Designing a minibinder against an AMMECR1 domain-containing protein

The target was an AMMECR1 domain-containing protein from Gammaproteobacteria. The site on it combined helices, strands and loops, with hydrophobic side chains lying among charged ones.

Target sequence: MNPESLSPPLRATLLGLARATIDHGIRERGLPQVNIEDYPQALRDVRSTFVTLEIDDELRGCIGSLEAREPLVADVVHHAYAAAFDDPRFPPVRLDELPRLHISISVLHPAEALHVHTQDELLHMLRPDIDGLILDYPNHRATFLPTVWKALPDPLRFVRNLKRKAGLTESFWSPELKLSRYTTESFGEP

Starting binder, 64 residues: MKRKVKLTKEIMLEGLRELHKNYGIKFNEEAVKTSGLRAVSDDLYILAMVAIEEKFGVELEEVD

The predicted pose of the binder on its target:
Amino acid sequence: MNPESLSPPLRATLLGLARATIDHGIRERGLPQVNIEDYPQALRDVRSTFVTLEIDDELRGCIGSLEAREPLVADVVHHAYAAAFDDPRFPPVRLDELPRLHISISVLHPAEALHVHTQDELLHMLRPDIDGLILDYPNHRATFLPTVWKALPDPLRFVRNLKRKAGLTESFWSPELKLSRYTTESFGEP
Amino acid sequence: MKRKVKLTKEIMLEGLRELHKNYGIKFNEEAVKTSGLRAVSDDLYILAMVAIEEKFGVELEEVD
């Protein structure tokens, strides 16, 4: 558990902002104007998120980024909007869908580089059910969110399939692989 | 050597159903039926492929 996790009121603020953003997008067809200075400092730190939309317990949209580029409140606004209207896998959210949405947010804590020379070293460092993993190799990049551990609890299988997601063979290993891990804090509407 | 099978929308749906059955992982079945493989998140795509490969002892070939 991250000792600097967002308090329940702060989580509720971000969820409310995400919902308001989608409502605004339906009504006005654009991003809402958000004044960062109206929010507590904890919500203005530069962070990245994934915003996930579900209807009837099924995925309806999910957009986010691994790189933290803007204050948390702004990131939530942009990703909520994109999840609702700019996810190429789904049509834009309609007015009749708005009350059926269930919104959840995963806030990503900054990634840390892993300094490993062998795959075995990586496997011993990984923490199942905790770590997201970023793999980067020239022209090959992939990430698993921590939720992937639910289906791939074995670190060897986790890493092999991340390589596969990146377009590499399961046995591939190179000193030029760049590996980073991160943790997430996830919460959703009641 | 395992038999190679091309990934189809129908195979993806079976894999996603397997993930739901075994791990409670949710997905949008109607979106996949309507929009095919592109309606599946990147993480779920790989996990569903693995689930099918293990269940049937096959190697899935990805499509463009």
């Amino acid at each position: 558990m991250n000792p600097e996790s967002l308090s329940p009121p702060l989580r509720a603020t971000l969820l409310g902002l995400a919902r308001a953003t989608i409502d605004h997008g339906i009504r006005e067809r654009g991003l809402p104007q958000v004044n960062i200075e109206d929010y507590p400092q904890a919500l203005r730190d530069v962070r990245s998120t994934f915003v996930t939309l579900e209807i009837d317990d099924e995925l309806r949209g999910c957009i986010g980024s691994l790189e933290a580029r803007e204050p948390l409140v702004a990131d939530v606004v942009h990703h909520a909007y994109a999840a609702a209207f700019d996810d190429p896998r789904f049509p834009p959210v309609r007015l009749d869908e708005l009350p059926r949405l269930h919104i959840s947010i995963s806030v990503l804590h900054p990634a840390e580089a892993l300094h490993v020379h062998t795959q075995d070293e990586l496997l011993h460092m990984l923490r199942p059910d905790i770590d997201g993993l970023i793999l980067d190799y020239p022209n090959h990049r992939a990430t698993f969110l921590p939720t992937v551990w639910k289906a791939l609890p074995d670190p060897l299988r986790f890493v092999r399939n991340l390589k596969r997601k990146a377009g590499l063979t399961e046995s591939f290993w190179s000193p030029e692989l760049k590996l980073s891990r991160y943790t997430t804090e996830s919460f959703g509407e009641p | 050597m395992k038999r190679k099978v091309k990934l189809t929308k129908e195979i993806m749906l079976e894999g996603l159903r397997e993930l739901h059955k075994n791990y409670g992982i949710k997905f949008n079945e109607e979106a996949v039926k309507t929009s095919g493989l592109r309606a599946v998140s990147d993480d779920l795509y790989i996990l569903a492929m693995v689930a099918i490969e293990e269940k049937f002892g096959v190697e899935l070939e990805e499509v463009d």

In the starting model, the binder's third helix lay against target F144, V148, A151 and L152, and formed salt bridges with target R157, R164 and K165. The first helix and the loop after it met target K150 and A151, while the stretch around the second helix reached target D57 to L59, P88 and F90. All structures and outcomes here were computed, so each verdict reflects a predicted interface score and no measured affinity. Every round applied one or more mutations to the running best and was judged against it.

1. The first round paired I25F, in the loop after helix 1, with I46M in helix 3, and predicted binding was stronger. Binder I25 had rested against target K150, and the larger phenylalanine ring reached T147 as well. The methionine kept the isoleucine's contact with target F144 and extended to R164 and K165, whose long aliphatic stems offer a surface for packing. Either gain could have helped, but the two were not separated. Both mutations were carried forward.

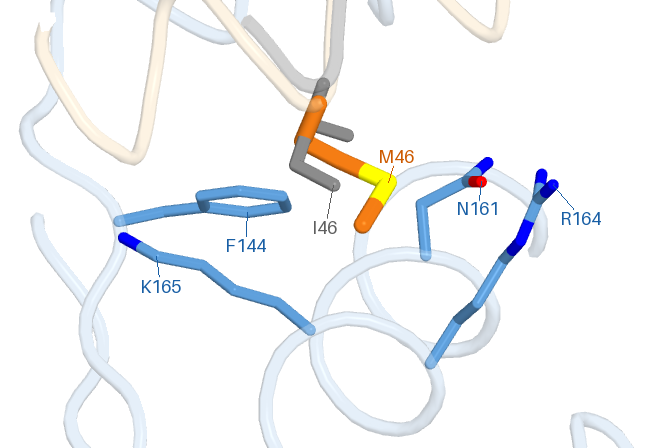
Binder mutation I46M beside target F144, N161, R164 and K165, with the old side chain in gray, the new one in orange and target residues in blue. Dashes in these pictures mark polar contacts in a single prediction; some don't hold up in repeat predictions, and the text doesn't count them.

2. With D42E and L47G, both in helix 3, the design scored far below the running best. Binder L47 had nestled against target V148, A151 and L152, while D42 had only grazed target K165. The variant adopted a different pose, with E42 against target G16 and G47 faintly touching target P9, A12 and T13. Glycine removes a hydrophobic side chain and tends to destabilize helices, which made it a plausible cause, although D42E may have contributed. Neither was kept.

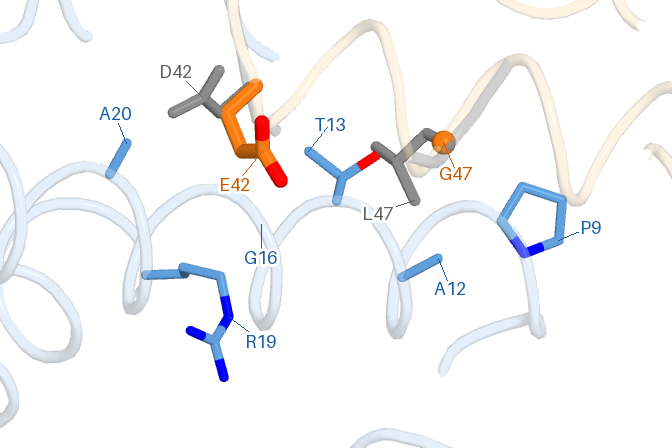
L47G and D42E, with the old binder laid onto the new pose, near target P9, A12, T13, G16, R19 and A20.

3. Y23W, in helix 1, left predicted binding about the same. Like the tyrosine, the tryptophan lay against target K150 and A151, and it added a hydrogen bond to the K150 backbone. That bond brought no clear benefit, suggesting that either aromatic ring covered the patch adequately. The running best retained Y23.

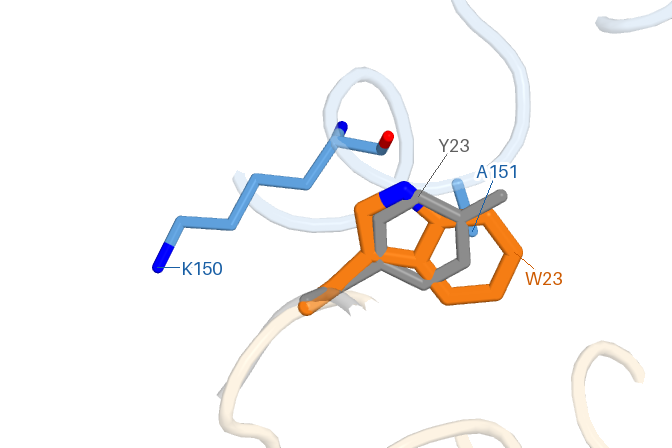
Y23W next to target K150 and A151.

4. R38K, in the loop between helices 2 and 3, was predicted to be harmless but no improvement. Binder R38 had hydrogen-bonded to the backbone of target P88 in the starting design, but in the running best it merely brushed target R89. Lysine did likewise, so this exchange of positive side chains probably had little to disturb. R38 stayed.

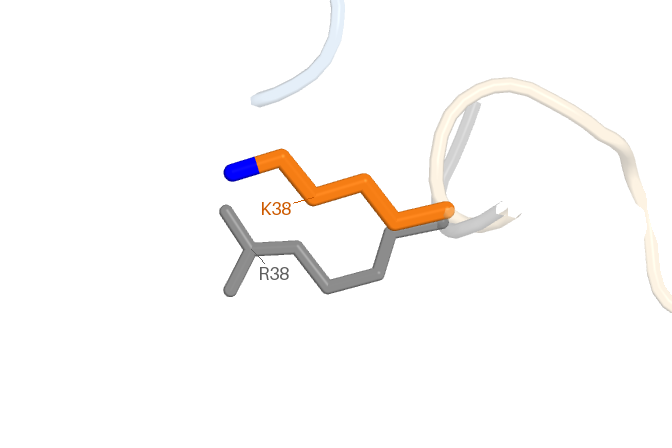
R38K on the binder, with no target residue close enough to be drawn.

5. Combining R38H in that loop with D43Y in helix 3 was predicted to diminish binding sharply. Binder D43 had fitted against target F144 and V148, hydrogen-bonded to the L145 backbone and formed a salt bridge with K165. The variant could not be placed reliably on the target. Trading a small carboxylate for a bulky, neutral ring seemed the likelier problem, since R38 hardly engaged the target, but this round could not divide the blame. Both were dropped.

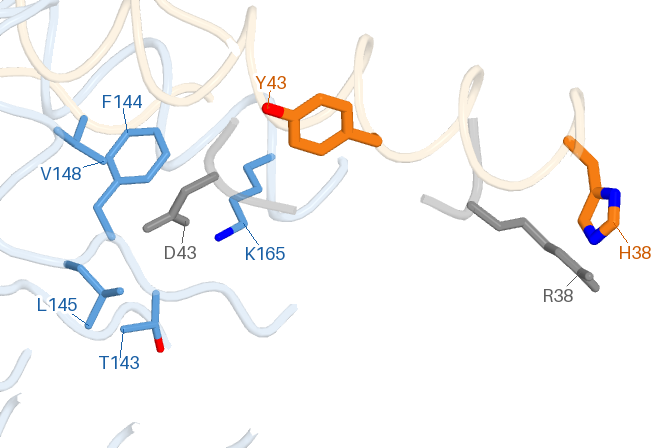
D43Y and R38H, with the variant laid onto the earlier design's pose, beside target T143, F144, L145, V148 and K165.

6. Predicted binding was weaker with E53D in helix 3. Both glutamate and aspartate formed a salt bridge with target R164, so the contacts alone did not explain the loss. Aspartate is shorter by a methylene group and may have reached the arginine with poorer geometry. The binder kept E53.

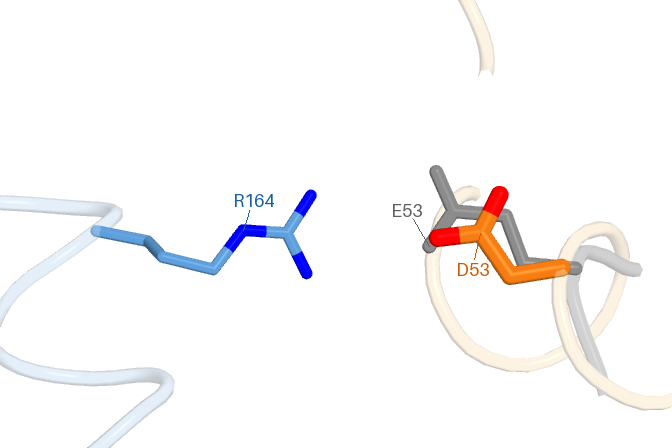
E53D alongside target R164.

7. K26L, in the loop after helix 1, was predicted to boost binding. The lysine had formed salt bridges with target E54 and D57, whereas the leucine simply leaned on target E54. Elsewhere, binder A39 gained a backbone hydrogen bond to target R89. Exposed salt bridges compete with water and often contribute little, so losing them may have cost less than the adjusted fit returned. K26L joined the running best.

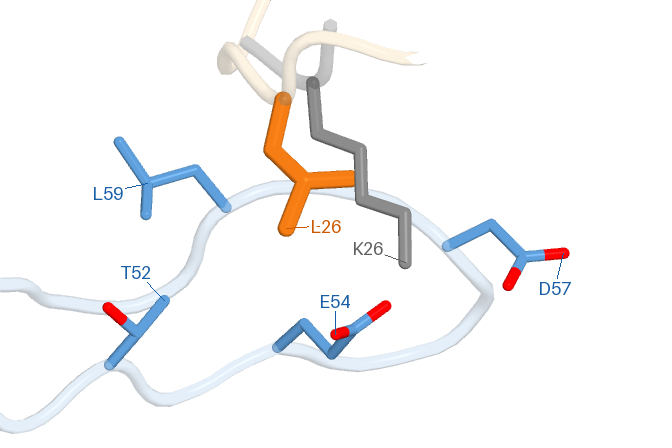
K26L among target T52, E54, D57 and L59.

8. D43N, in helix 3, made predicted binding much weaker. Asparagine still touched target V148, but lost the contact with F144, the hydrogen bond to the L145 backbone and the salt bridge with K165. The bond from binder A39 to target R89 also disappeared. Because asparagine is nearly the same size as aspartate, the result pointed to a need for the charged carboxylate itself. D43 was retained.

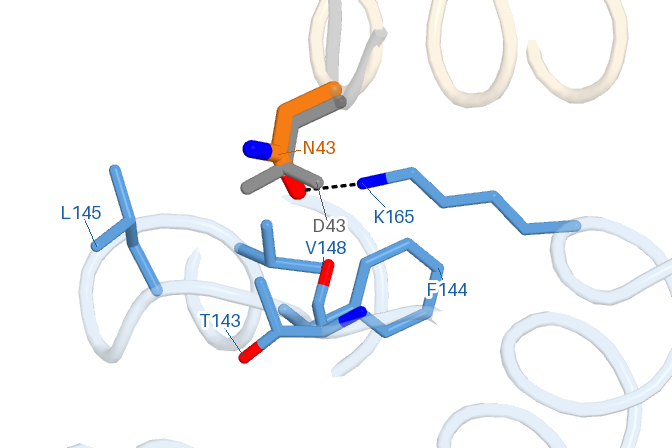
D43N with target T143, F144, L145, V148 and K165.

9. A39Q, in the loop before helix 3, and E54W, within that helix, together scored far below the running best. Glutamine preserved the alanine's packing and backbone hydrogen bond with target R89. Tryptophan lay against target R157 but could not replace the salt bridge that binder E54 had made there. The lost charge pair was the more visible explanation, though a cost from the larger glutamine could not be excluded. The pair was discarded.

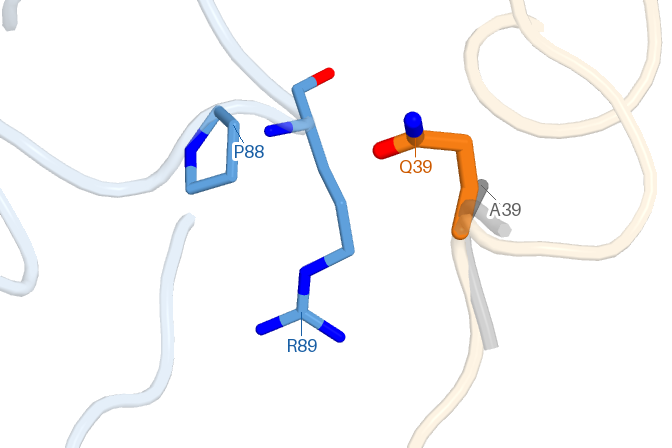
A39Q near target P88 and R89.

10. The helix 3 combination of E53V and E54W was predicted to be very harmful. These binder glutamates had paired with target R164 and R157, respectively, and the variant had no dependable bound arrangement. Removing neighboring negative charges opposite a positive surface was a reasonable explanation, although neither mutation was tested alone. Both glutamates remained.

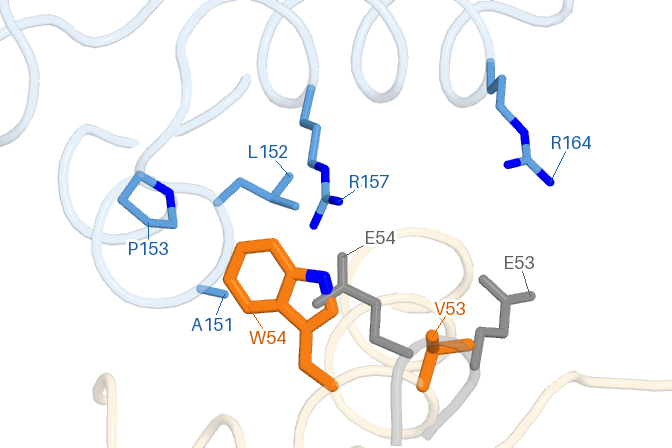
E54W and E53V with target A151, L152, P153, R157 and R164.

11. With D42Y in helix 3, predicted binding fell steeply. Binder D42 had made only glancing contact with target K165, yet the tyrosine variant could not be docked with confidence. So slight a contact did not explain so large an effect. The ring may have crowded the interface, or the aspartate's charge may have complemented the basic surface nearby. D42 was kept.

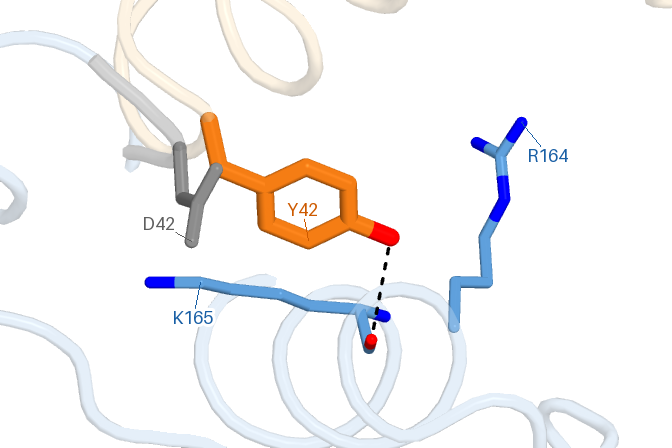
D42Y beside target R164 and K165.

12. Y23I, in helix 1, was predicted to diminish binding greatly. Isoleucine still met target K150 and A151, so no lost partner accounted for the drop. Since tryptophan had been tolerated here, a broad aromatic face probably suited this patch better than a short, branched side chain. The tyrosine stayed.

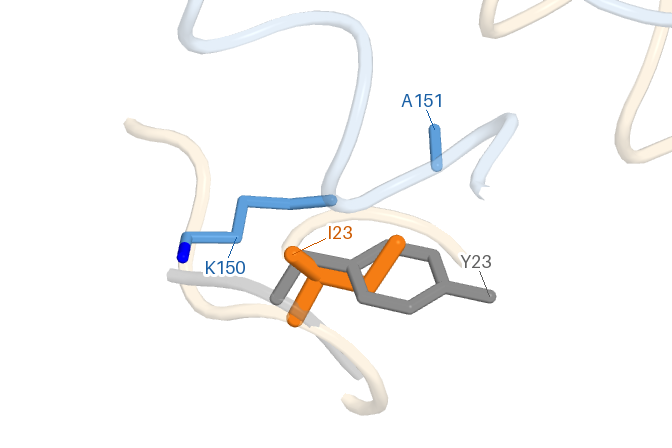
Y23I against target K150 and A151.

13. F27D, in the loop after helix 1, scored below the running best. Binder F27 had shared a backbone-to-backbone hydrogen bond with target L59, while the aspartate only skimmed target E58 and L59. Aspartate has the same backbone groups, so the phenylalanine side chain may have served to hold the loop in position for that bond. The mutation was not adopted.

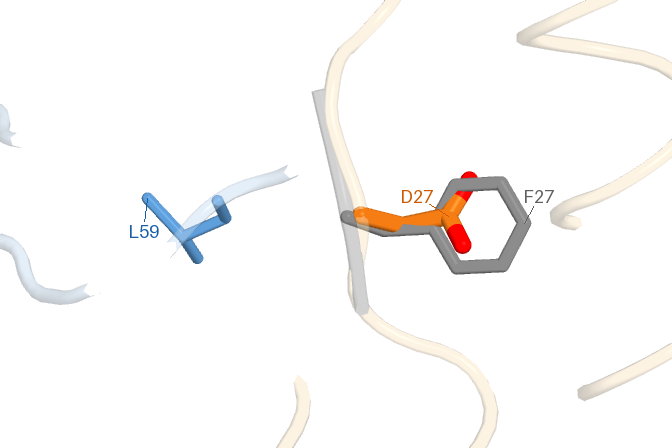
F27D next to target L59.

14. M46L, in helix 3, was predicted to be harmful. Leucine retained the methionine's contacts with target F144, R164 and K165 and even added N161. Touching more of the target thus did not ensure a better result. The unbranched, flexible methionine perhaps fitted more comfortably between the ring and the long basic side chains, and it remained in the running best.

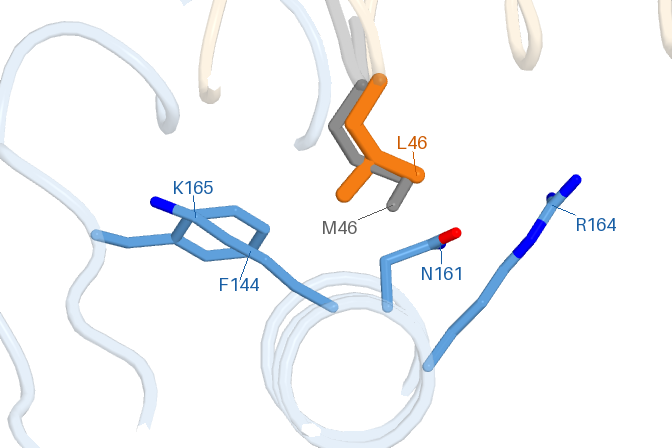
M46L among target F144, N161, R164 and K165.

15. Predicted binding was far weaker after D43M in helix 3. No trustworthy placement of the binder emerged. Methionine could in principle pack against target F144 and V148, but it lacks the carboxylate that had engaged the L145 backbone and K165. Together with D43N, this suggested that neither hydrophobicity nor similar size could substitute for aspartate, which was again retained.

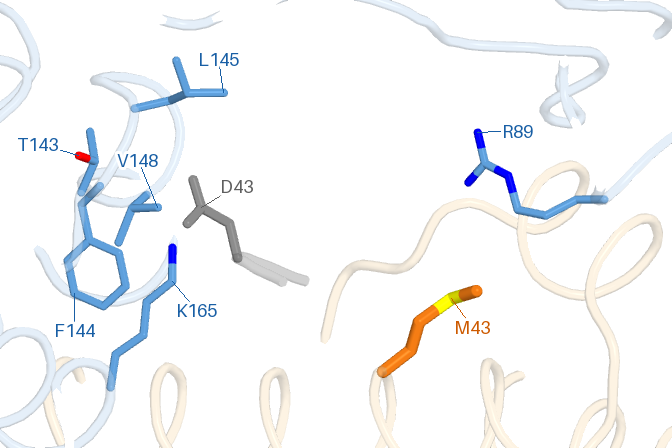
D43M, with the variant laid onto the earlier design's pose, near target R89, T143, F144, L145, V148 and K165.

16. S35K, in helix 2, was predicted to be helpful. The serine had made no consistent contact with the target, whereas the lysine lay along target R89, and binder L26 also gained a contact with target L59. Lysine and arginine are both positive, so the benefit probably came from packing by the longer side chain or a small adjustment of the interface. S35K was carried forward.

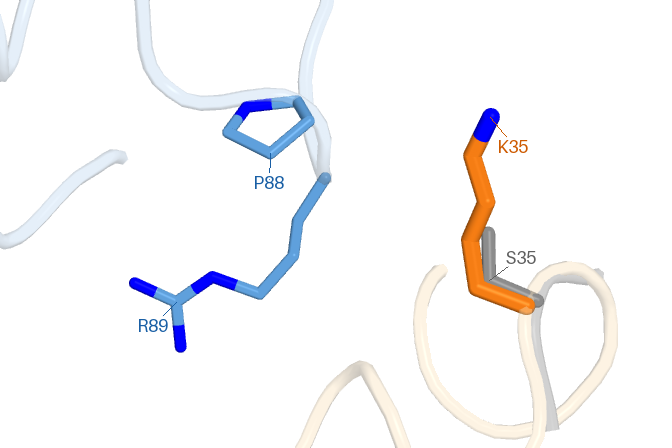
S35K beside target P88 and R89.

17. The design carrying L47M in helix 3 scored below the running best. Methionine kept the leucine's contacts with target V148 and A151 but lost L152, which binder V50 touched instead. Binder L26 also lost its contact with target L59. Leucine's branched tip appeared to suit this hydrophobic patch better, the reverse of the preference at binder position 46. L47 stayed.

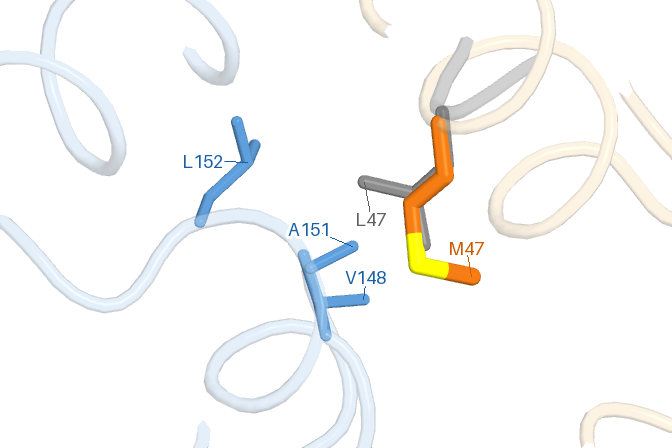
L47M with target V148, A151 and L152.

18. T34E, in helix 2, made no appreciable difference to predicted binding. Neither threonine nor glutamate held a lasting contact with the target, which probably explained why the added charge mattered so little. The running best kept T34.

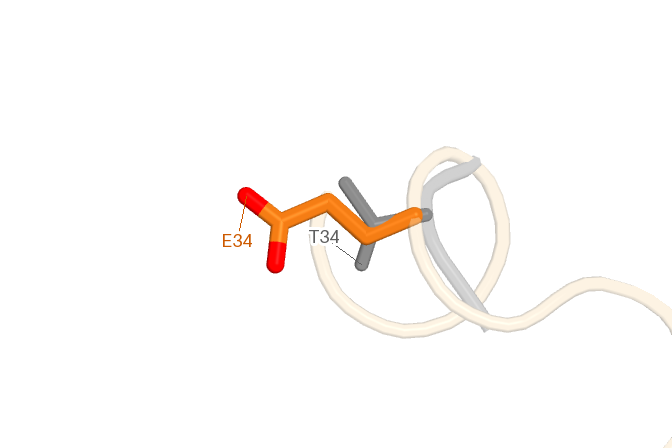
T34E on the binder, with no target residue near enough to be drawn.

The best design overall came from round 16 and carried I25F, K26L, S35K and I46M. It scored far above the starting binder, and its interface was predicted with confidence.

Final binder: MKRKVKLTKEIMLEGLRELHKNYGFLFNEEAVKTKGLRAVSDDLYMLAMVAIEEKFGVELEEVD

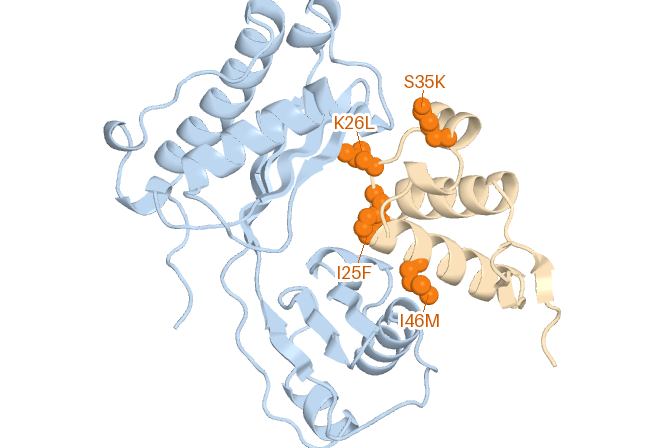
The whole final complex, with the target in pale blue, the binder in pale orange and the side chains that differ from the start as orange spheres.

The predictions favored a binder whose third helix combined hydrophobic packing with well-placed acids. The clearest preference was for aspartate at binder position 43, lying against target F144 and V148 while engaging the L145 backbone and K165. Methionine was preferred at 46, against target F144, R164 and K165, and leucine at 47, against target V148, A151 and L152. Glutamates at binder positions 53 and 54 matched target R164 and R157, although the evidence for 54 came only from paired mutations.

Outside that helix, the models favored an aromatic ring at binder position 23 over target K150 and A151, leucine at 26 against target E54 and L59, and phenylalanine at 27, where the backbone paired with target L59. Binder K35 and the backbone of A39 engaged target R89. Binder F25 covered target T147 and K150, though its benefit was never separated from that of M46. Positions 34 and 38 each tolerated the one substitution tested there alone.

The predictions argued against neutralizing or enlarging binder D43, putting a bulky ring at 42, replacing the ring at 23 with isoleucine or the one at 27 with an acid, shortening E53, or removing the glutamates that faced the target's arginines. Even leucine and methionine were not interchangeable at 46 and 47, where side-chain shape appeared to matter along with hydrophobicity.